Designing a minibinder against a MarR family regulator

The target was a DNA-binding MarR family transcriptional regulator from Actinomycetes, possibly one domain of the full protein.

Target sequence: MVADELRAAIQRSTLRFIAGVVLHNHAVAQRVGLGASDSQLISLLNLHGPLTPGRLADMTGLTTGTVTGVIDRLERAGFVRRERDTTDRRKVLVTPVPEAMATLADHYRHHGELLEAVLSTRDETQLRVIAAFLADLTDPDAGALVAPPPSAGGRGSGTGSSNGS

Starting sequence of the 70-residue minibinder: SMKDYLLILLQYMLPTTTNPKEKEIIERNIRIVEESDEDDEESEDKFQKIFIFIIKYFRRNQFGFFLASQ

All structures and effects on binding described here were computed, and none was measured in a laboratory.

The first variant, P15E with S69F, was a better predicted binder than the start, which had no reliable placement on the target. Neither the binder's Glu15, in helix 1, nor its Phe69, in helix 4, made a lasting contact. Removing a proline may have steadied helix 1, but the two mutations were not tested separately. This variant became the parent.

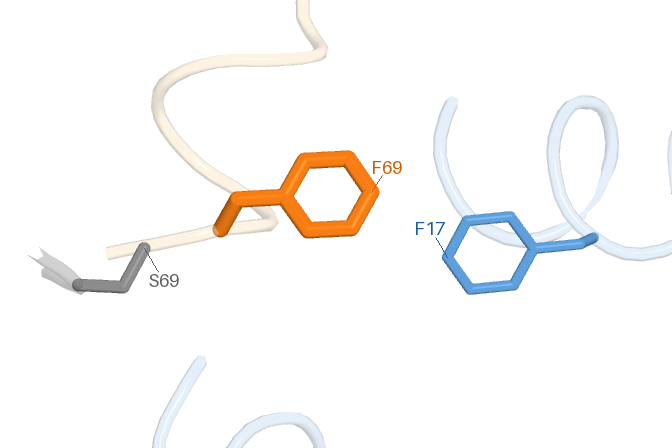
S69F near target Phe17, with the old binder laid onto the new pose, the old side chain gray, the new one orange and target residues blue. Throughout, dashed lines are the polar contacts of just the one model drawn; the text counts only contacts that most of the models share.

G64Y with F69K, both in helix 4, was predicted to be tolerated. The binder's Gly64 had only grazed target Asn25, whereas in a shifted pose the tyrosine lay against target Ser43, Leu44 and Leu47 and hydrogen-bonded to His48. Position 69 stayed unengaged. The added contacts brought no net gain, so the parent was kept.

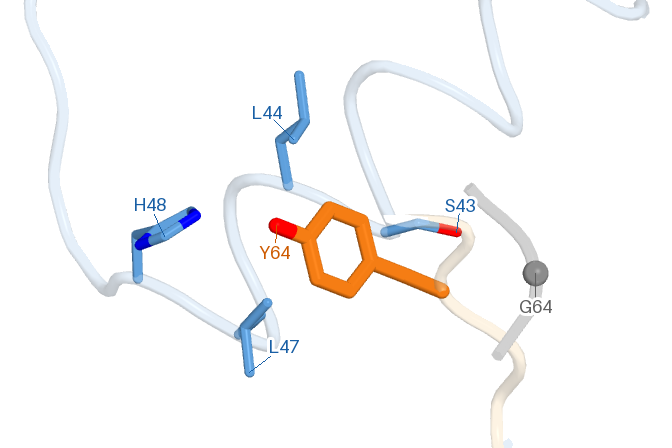
G64Y with target Ser43, Leu44, Leu47 and His48, the old binder laid onto the new pose.

Combining Y5F, L9N and F66L was predicted to be very damaging, and the model could no longer place the binder reliably. In helix 1, Tyr5 had rested on target Leu15 and Arg16, and Leu9 on target Leu15, Ile18, Ala19 and Val22. The binder's Phe66 had met target Leu47. A polar asparagine facing that hydrophobic patch is a plausible culprit, though not an isolated one.

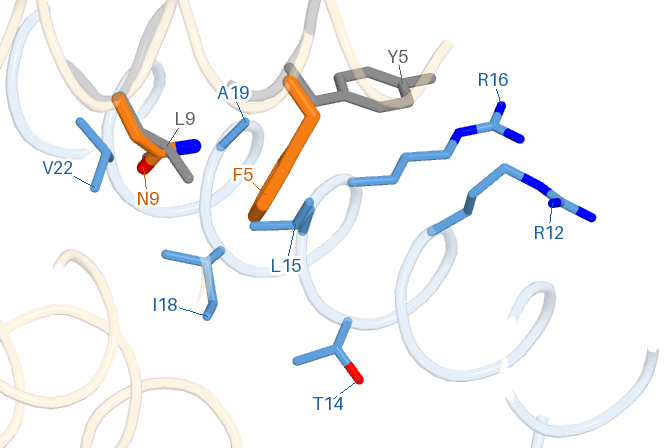
Y5F and L9N laid onto the parent's pose, near target Leu15, Arg16, Ile18, Ala19 and Val22.

F58M, R59Y and F66M together gave a poorer predicted binder, also without a dependable pose. In helix 3, Phe58 had covered target Ile18 and Val22, while Arg59 had brushed the target stretch from Asp136 to Ala142. The binder's Phe66 had leaned on target Leu47. Flexible methionines may have filled these surfaces less well than flat rings.

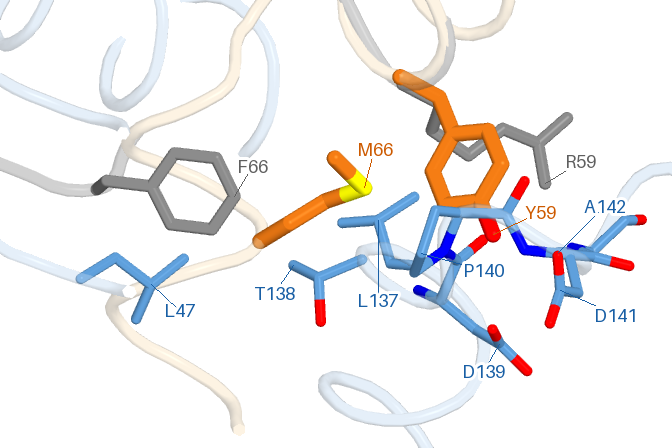
R59Y and F66M laid onto the parent's pose, near target Leu47 and Leu137 through Ala142.

On its own, G64A was predicted to be neutral. The glycine's faint contact with target Asn25 disappeared, and the alanine found no steady partner, suggesting that little depended on that contact. The parent was unchanged.

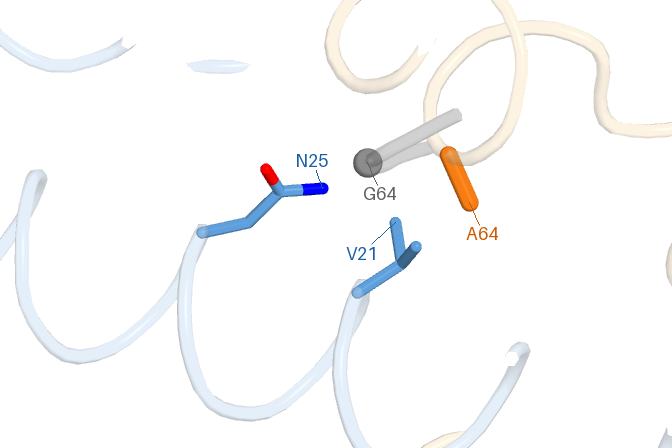
G64A with target Val21 and Asn25.

The pair L9H and F51L made a much poorer predicted binder, with no trustworthy pose. Histidine put another polar side chain where the binder's Leu9 had faced target Leu15, Ile18, Ala19 and Val22. In helix 3, leucine replaced a ring that had spanned target Gln11, Thr14 and Leu15. Either change could have undermined packing on this target helix.

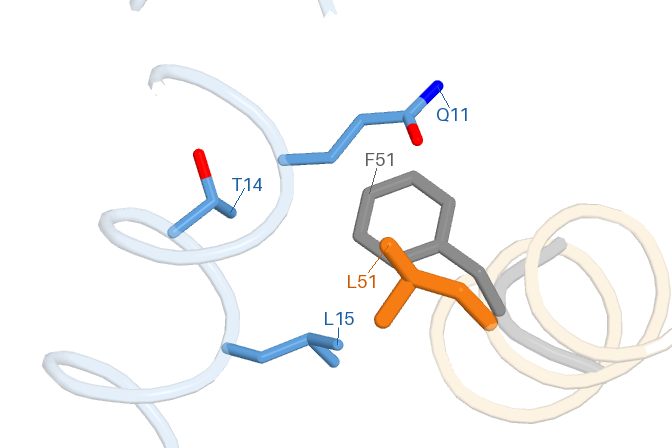
F51L laid onto the parent's pose, near target Gln11, Thr14 and Leu15.

L9V alone was predicted to be advantageous. Valine kept the contacts with target Ile18 and Ala19 and gave up Leu15 and Val22. As the pose shifted, the binder's Tyr5 and Ile8 both gained target Ala19, and its Ile55 reached target Leu145. A smaller but still hydrophobic side chain probably let helix 1 settle more closely. L9V was carried forward.

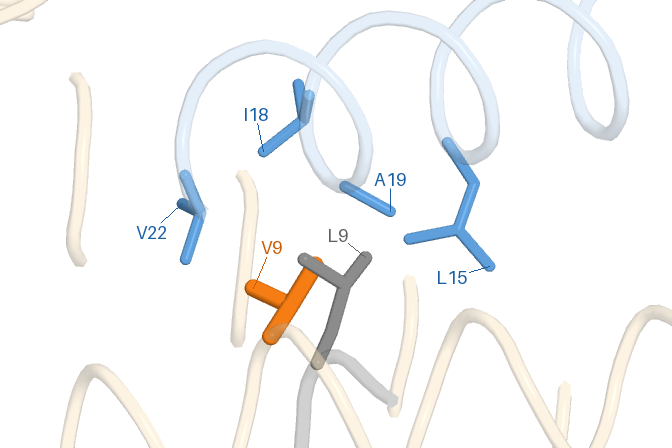
L9V with target Leu15, Ile18, Ala19 and Val22.

R59M with F65W was predicted to be severely damaging and left the binder's position uncertain. The parent's Arg59 had lain along target Leu137, Ala142 and Leu145 and hydrogen-bonded to the backbone of Asp139 and Ala142, bonds that a methionine side chain cannot donate. The binder's Phe65 had sat against target Asn25 and Ser39, where tryptophan may have been too bulky.

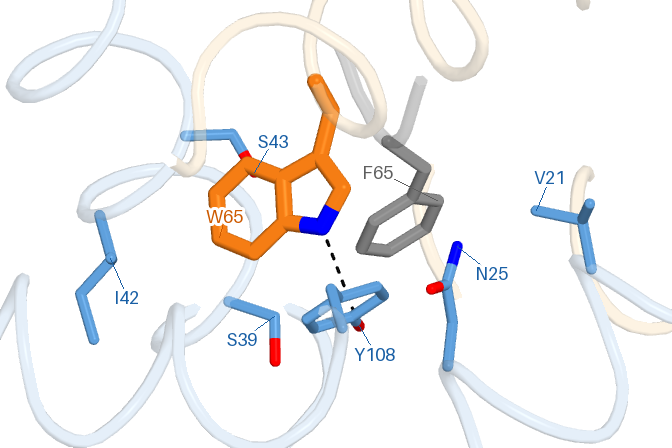
F65W with target Val21, Asn25, Ser39, Ile42, Ser43 and Tyr108.

The single mutation I8Y produced a far poorer predicted binder that lacked a reliable pose. Isoleucine at this helix 1 position had fitted against target Ala19 and Leu23. The likely reading is that this close, nonpolar contact could not accommodate a long aromatic side chain with a polar tip.

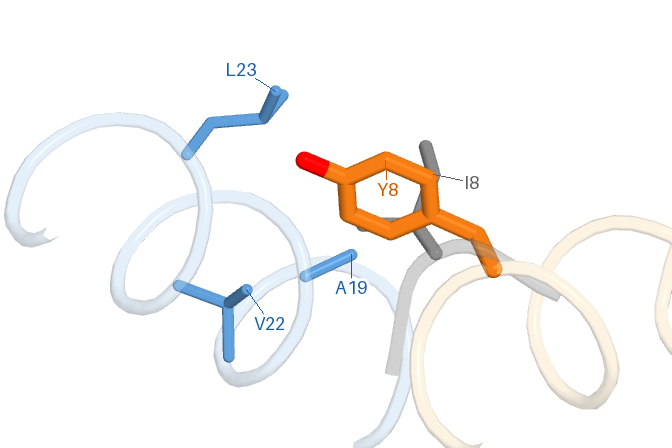
I8Y with target Ala19, Val22 and Leu23.

T18W, R59M and F65Y were predicted to be highly damaging together, and again no convincing pose emerged. The binder's Thr18, in the loop after helix 1, had touched target Leu62. The variant added a large ring there, removed Arg59's hydrogen bonds to the target backbone and put a hydroxyl on the ring that had met target Asn25 and Ser39. The blame could not be divided.

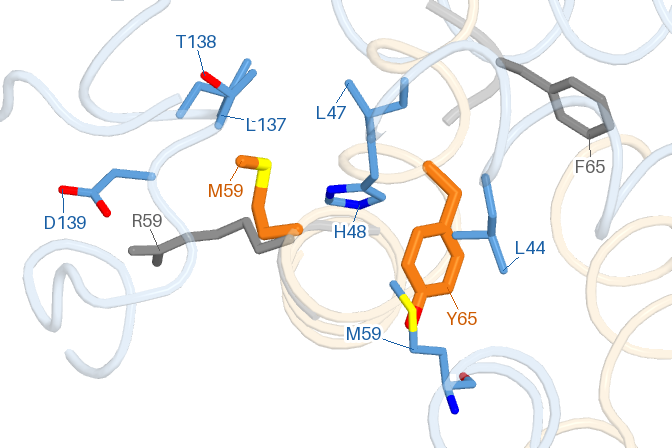
R59M and F65Y laid onto the parent's pose, near target Leu44, Leu47, His48 and Leu137 through Asp139.

With T16H and T18N, the design became a far better predicted binder. His16, at the end of the binder's helix 1, kept threonine's contact with target Ala36 and added a backbone hydrogen bond to target Gln40. The binder's Asn18 still met target Leu62, but also hydrogen-bonded to Gln40 and the backbone of Thr60. The pose shifted, bringing the binder's Tyr12 onto target Asn25, while Arg59 lost its hydrogen bonds to the target backbone and Ile55 left target Leu145. The new polar network apparently outweighed those losses, and both mutations entered the parent.

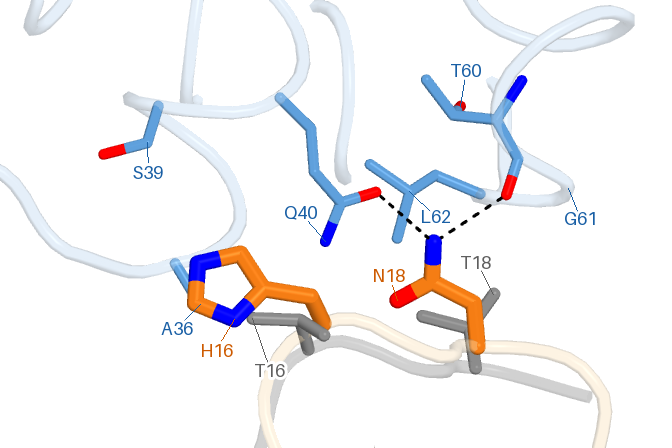
T16H and T18N with target Ala36, Gln40, Thr60 and Leu62.

L67M, in helix 4, was predicted to be tolerated. The leucine had no consistent partner, and methionine only skimmed target Val21 and Tyr108. Hydrogen bonds appeared from the binder's Arg59 to the backbone of target Asp139 and from its Gly64 backbone to target Ser43, but without a net benefit. The mutation was not kept.

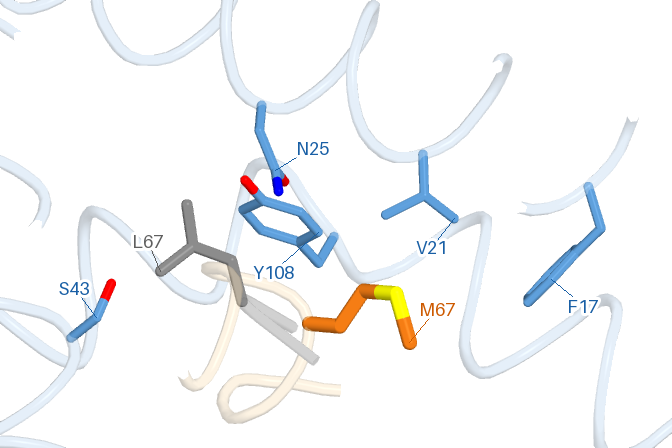
L67M with target Val21, Ser43 and Tyr108.

Y5A, R59V and A68I yielded a much poorer predicted binder. At binder position 5, alanine retained target Leu15 but lost the tyrosine's contacts with Arg16 and Ala19. Val59 met target Thr138 and Pro140 instead of Leu137, and the binder's Tyr12 slipped off target Asn25 as the pose moved. Ile68 gained packing on target Val21 and Tyr108, which seemingly could not offset the losses.

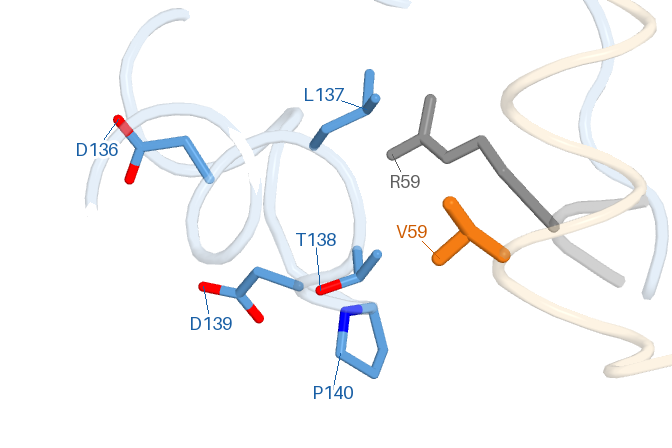
R59V with target Asp136 through Pro140.

The combination of Q48N, G64L and F65L was predicted to be advantageous. Position 48, in helix 3, stayed in slight contact with target Gln11. The binder's Leu64 formed a backbone hydrogen bond to target Asn25, which glycine had only grazed, and Leu65 lightly touched target Val22 and Asn25 as well as Val21. In the shifted pose, the binder's Arg59 again bonded to the backbone of target Asp139. Helix 4 may have seated better, though no single mutation could be credited. All three were carried forward.

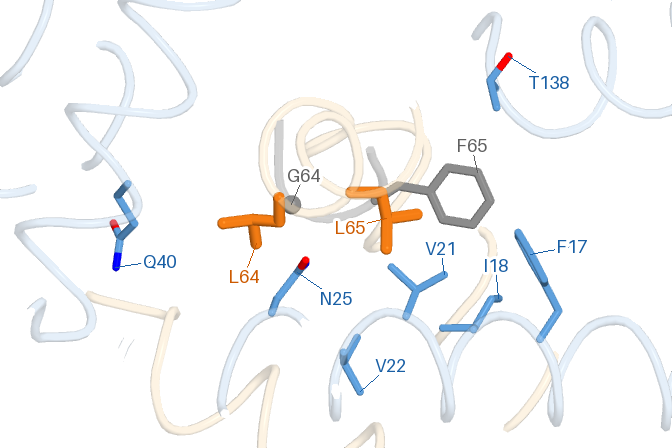
G64L and F65L with target Val21, Val22 and Asn25.

F66S with L67M left predicted binding about the same. Binder position 66 had no steady contact before or after, and methionine rested on target Tyr108 just as Leu67 now did. In this pose the ring at position 66 appeared dispensable. The parent stayed as it was.

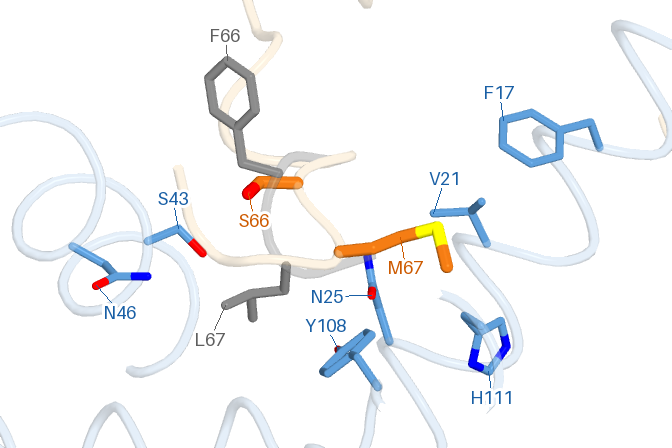
F66S and L67M with target Val21, Asn25, Ser43 and Tyr108.

E15T with N18L was predicted to be strongly damaging. The binder's Leu18 still touched target Leu62, but could not make asparagine's hydrogen bonds to Gln40 and Thr60. The pose shifted, and the binder's His16 lost its own bond to target Gln40. Glu15 had made only faint contacts with target His26, Ala36 and Gln40, of which threonine kept Ala36, so the broken polar network is the likelier cause.

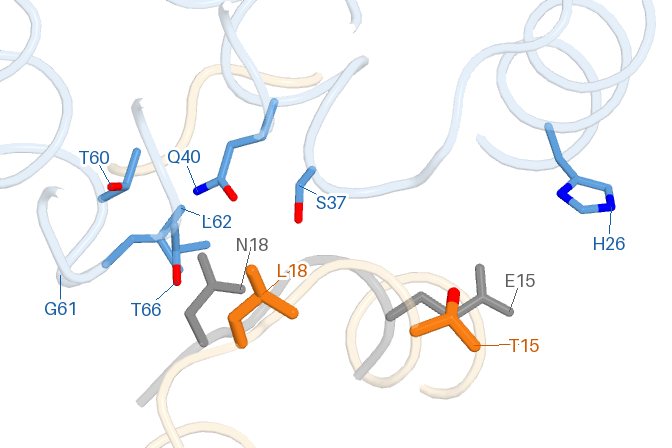
E15T and N18L with target His26, Gln40, Thr60 and Leu62.

A far poorer predicted binder also came from E15D, F51V and F69Q. The binder's Val51 reached only target Leu15, losing the ring's contacts with Gln11 and Thr14. Asp15 merely grazed target Ala36, and position 69 remained unengaged. In the altered pose, the binder's Ile8 left target Ala19, and Tyr12 lost its packing and hydrogen bond with target Asn25. Shrinking Phe51 may have loosened the interface, though the shorter, less helix-friendly aspartate could have contributed.

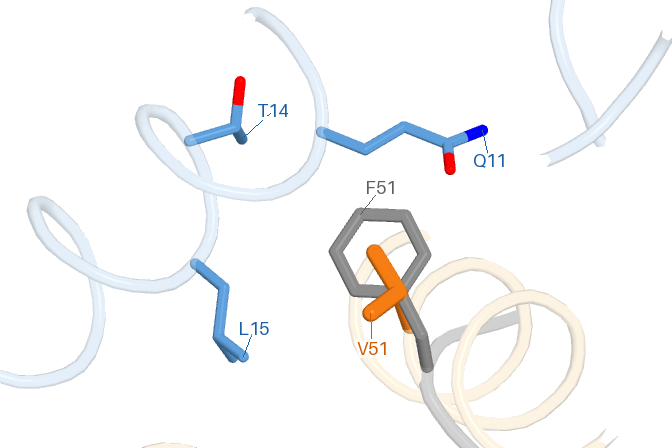
F51V with target Gln11, Thr14 and Leu15.

I52P with L67M was predicted to be tolerated. Binder position 52, in helix 3, had no lasting target contact as either residue. Met67 spread beyond target Tyr108 to Val28, Ser39 and Leu104, and its backbone hydrogen-bonded to Asn46. The contacts do not explain why this brought no gain, though a proline within a helix might have offset one. Neither mutation was kept.

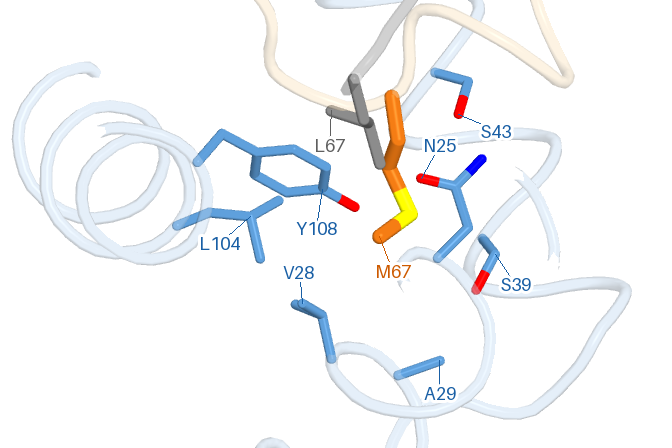
L67M with target Val28, Ser39, Leu104 and Tyr108.

The best design overall carried L9V, P15E, T16H, T18N, Q48N, G64L, F65L and S69F. It was a far better predicted binder than the start, with a confidently modelled interface.

Final sequence: SMKDYLLIVLQYMLEHTNNPKEKEIIERNIRIVEESDEDDEESEDKFNKIFIFIIKYFRRNQFLLFLAFQ

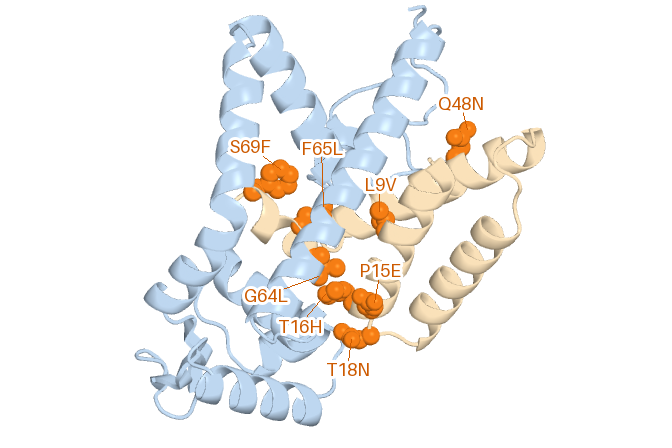
The final complex, with the target pale blue, the binder pale orange and side chains that differ from the start shown as orange spheres.

The predictions favored a hydrophobic face against the target helix running from Gln11 to Asn25. On the binder, that meant compact aliphatic side chains at Ile8 and Val9 around target Ala19, with Met2 and Leu6 on target Leu15. Aromatic residues completed the face: Tyr5 on target Leu15, Arg16 and Ala19, Tyr12 on Val22 and Asn25, Phe51 on Gln11, Thr14 and Leu15, and Phe58 on Ile18.

Beyond that face, the predictions favored hydrogen bonds. The binder's His16 and Asn18 engaged target Gln40, with Asn18 also reaching the Thr60 backbone, and its Tyr12 and Leu64 backbone bonded to target Asn25. The binder's Arg59 and Gln62 bonded to the target backbone between Asp136 and Asp139, beside Ile55 on target Leu137. In helix 4, Phe63 covered target Gln40, Ser43 and Leu44, and Leu67 and Ala68 met target Tyr108, but extra contacts from positions 64 and 67 did not by themselves improve predicted binding.

The clearest thing to avoid was tyrosine at binder position 8, the only damaging mutation tested alone. The predictions also disfavored variants with a polar residue at position 9, a large hydrophobic one at 18, a smaller one at 5 or 51, a larger ring at 65, or any tested replacement of Arg59. Each of those came with other mutations, so their individual costs remain inferences.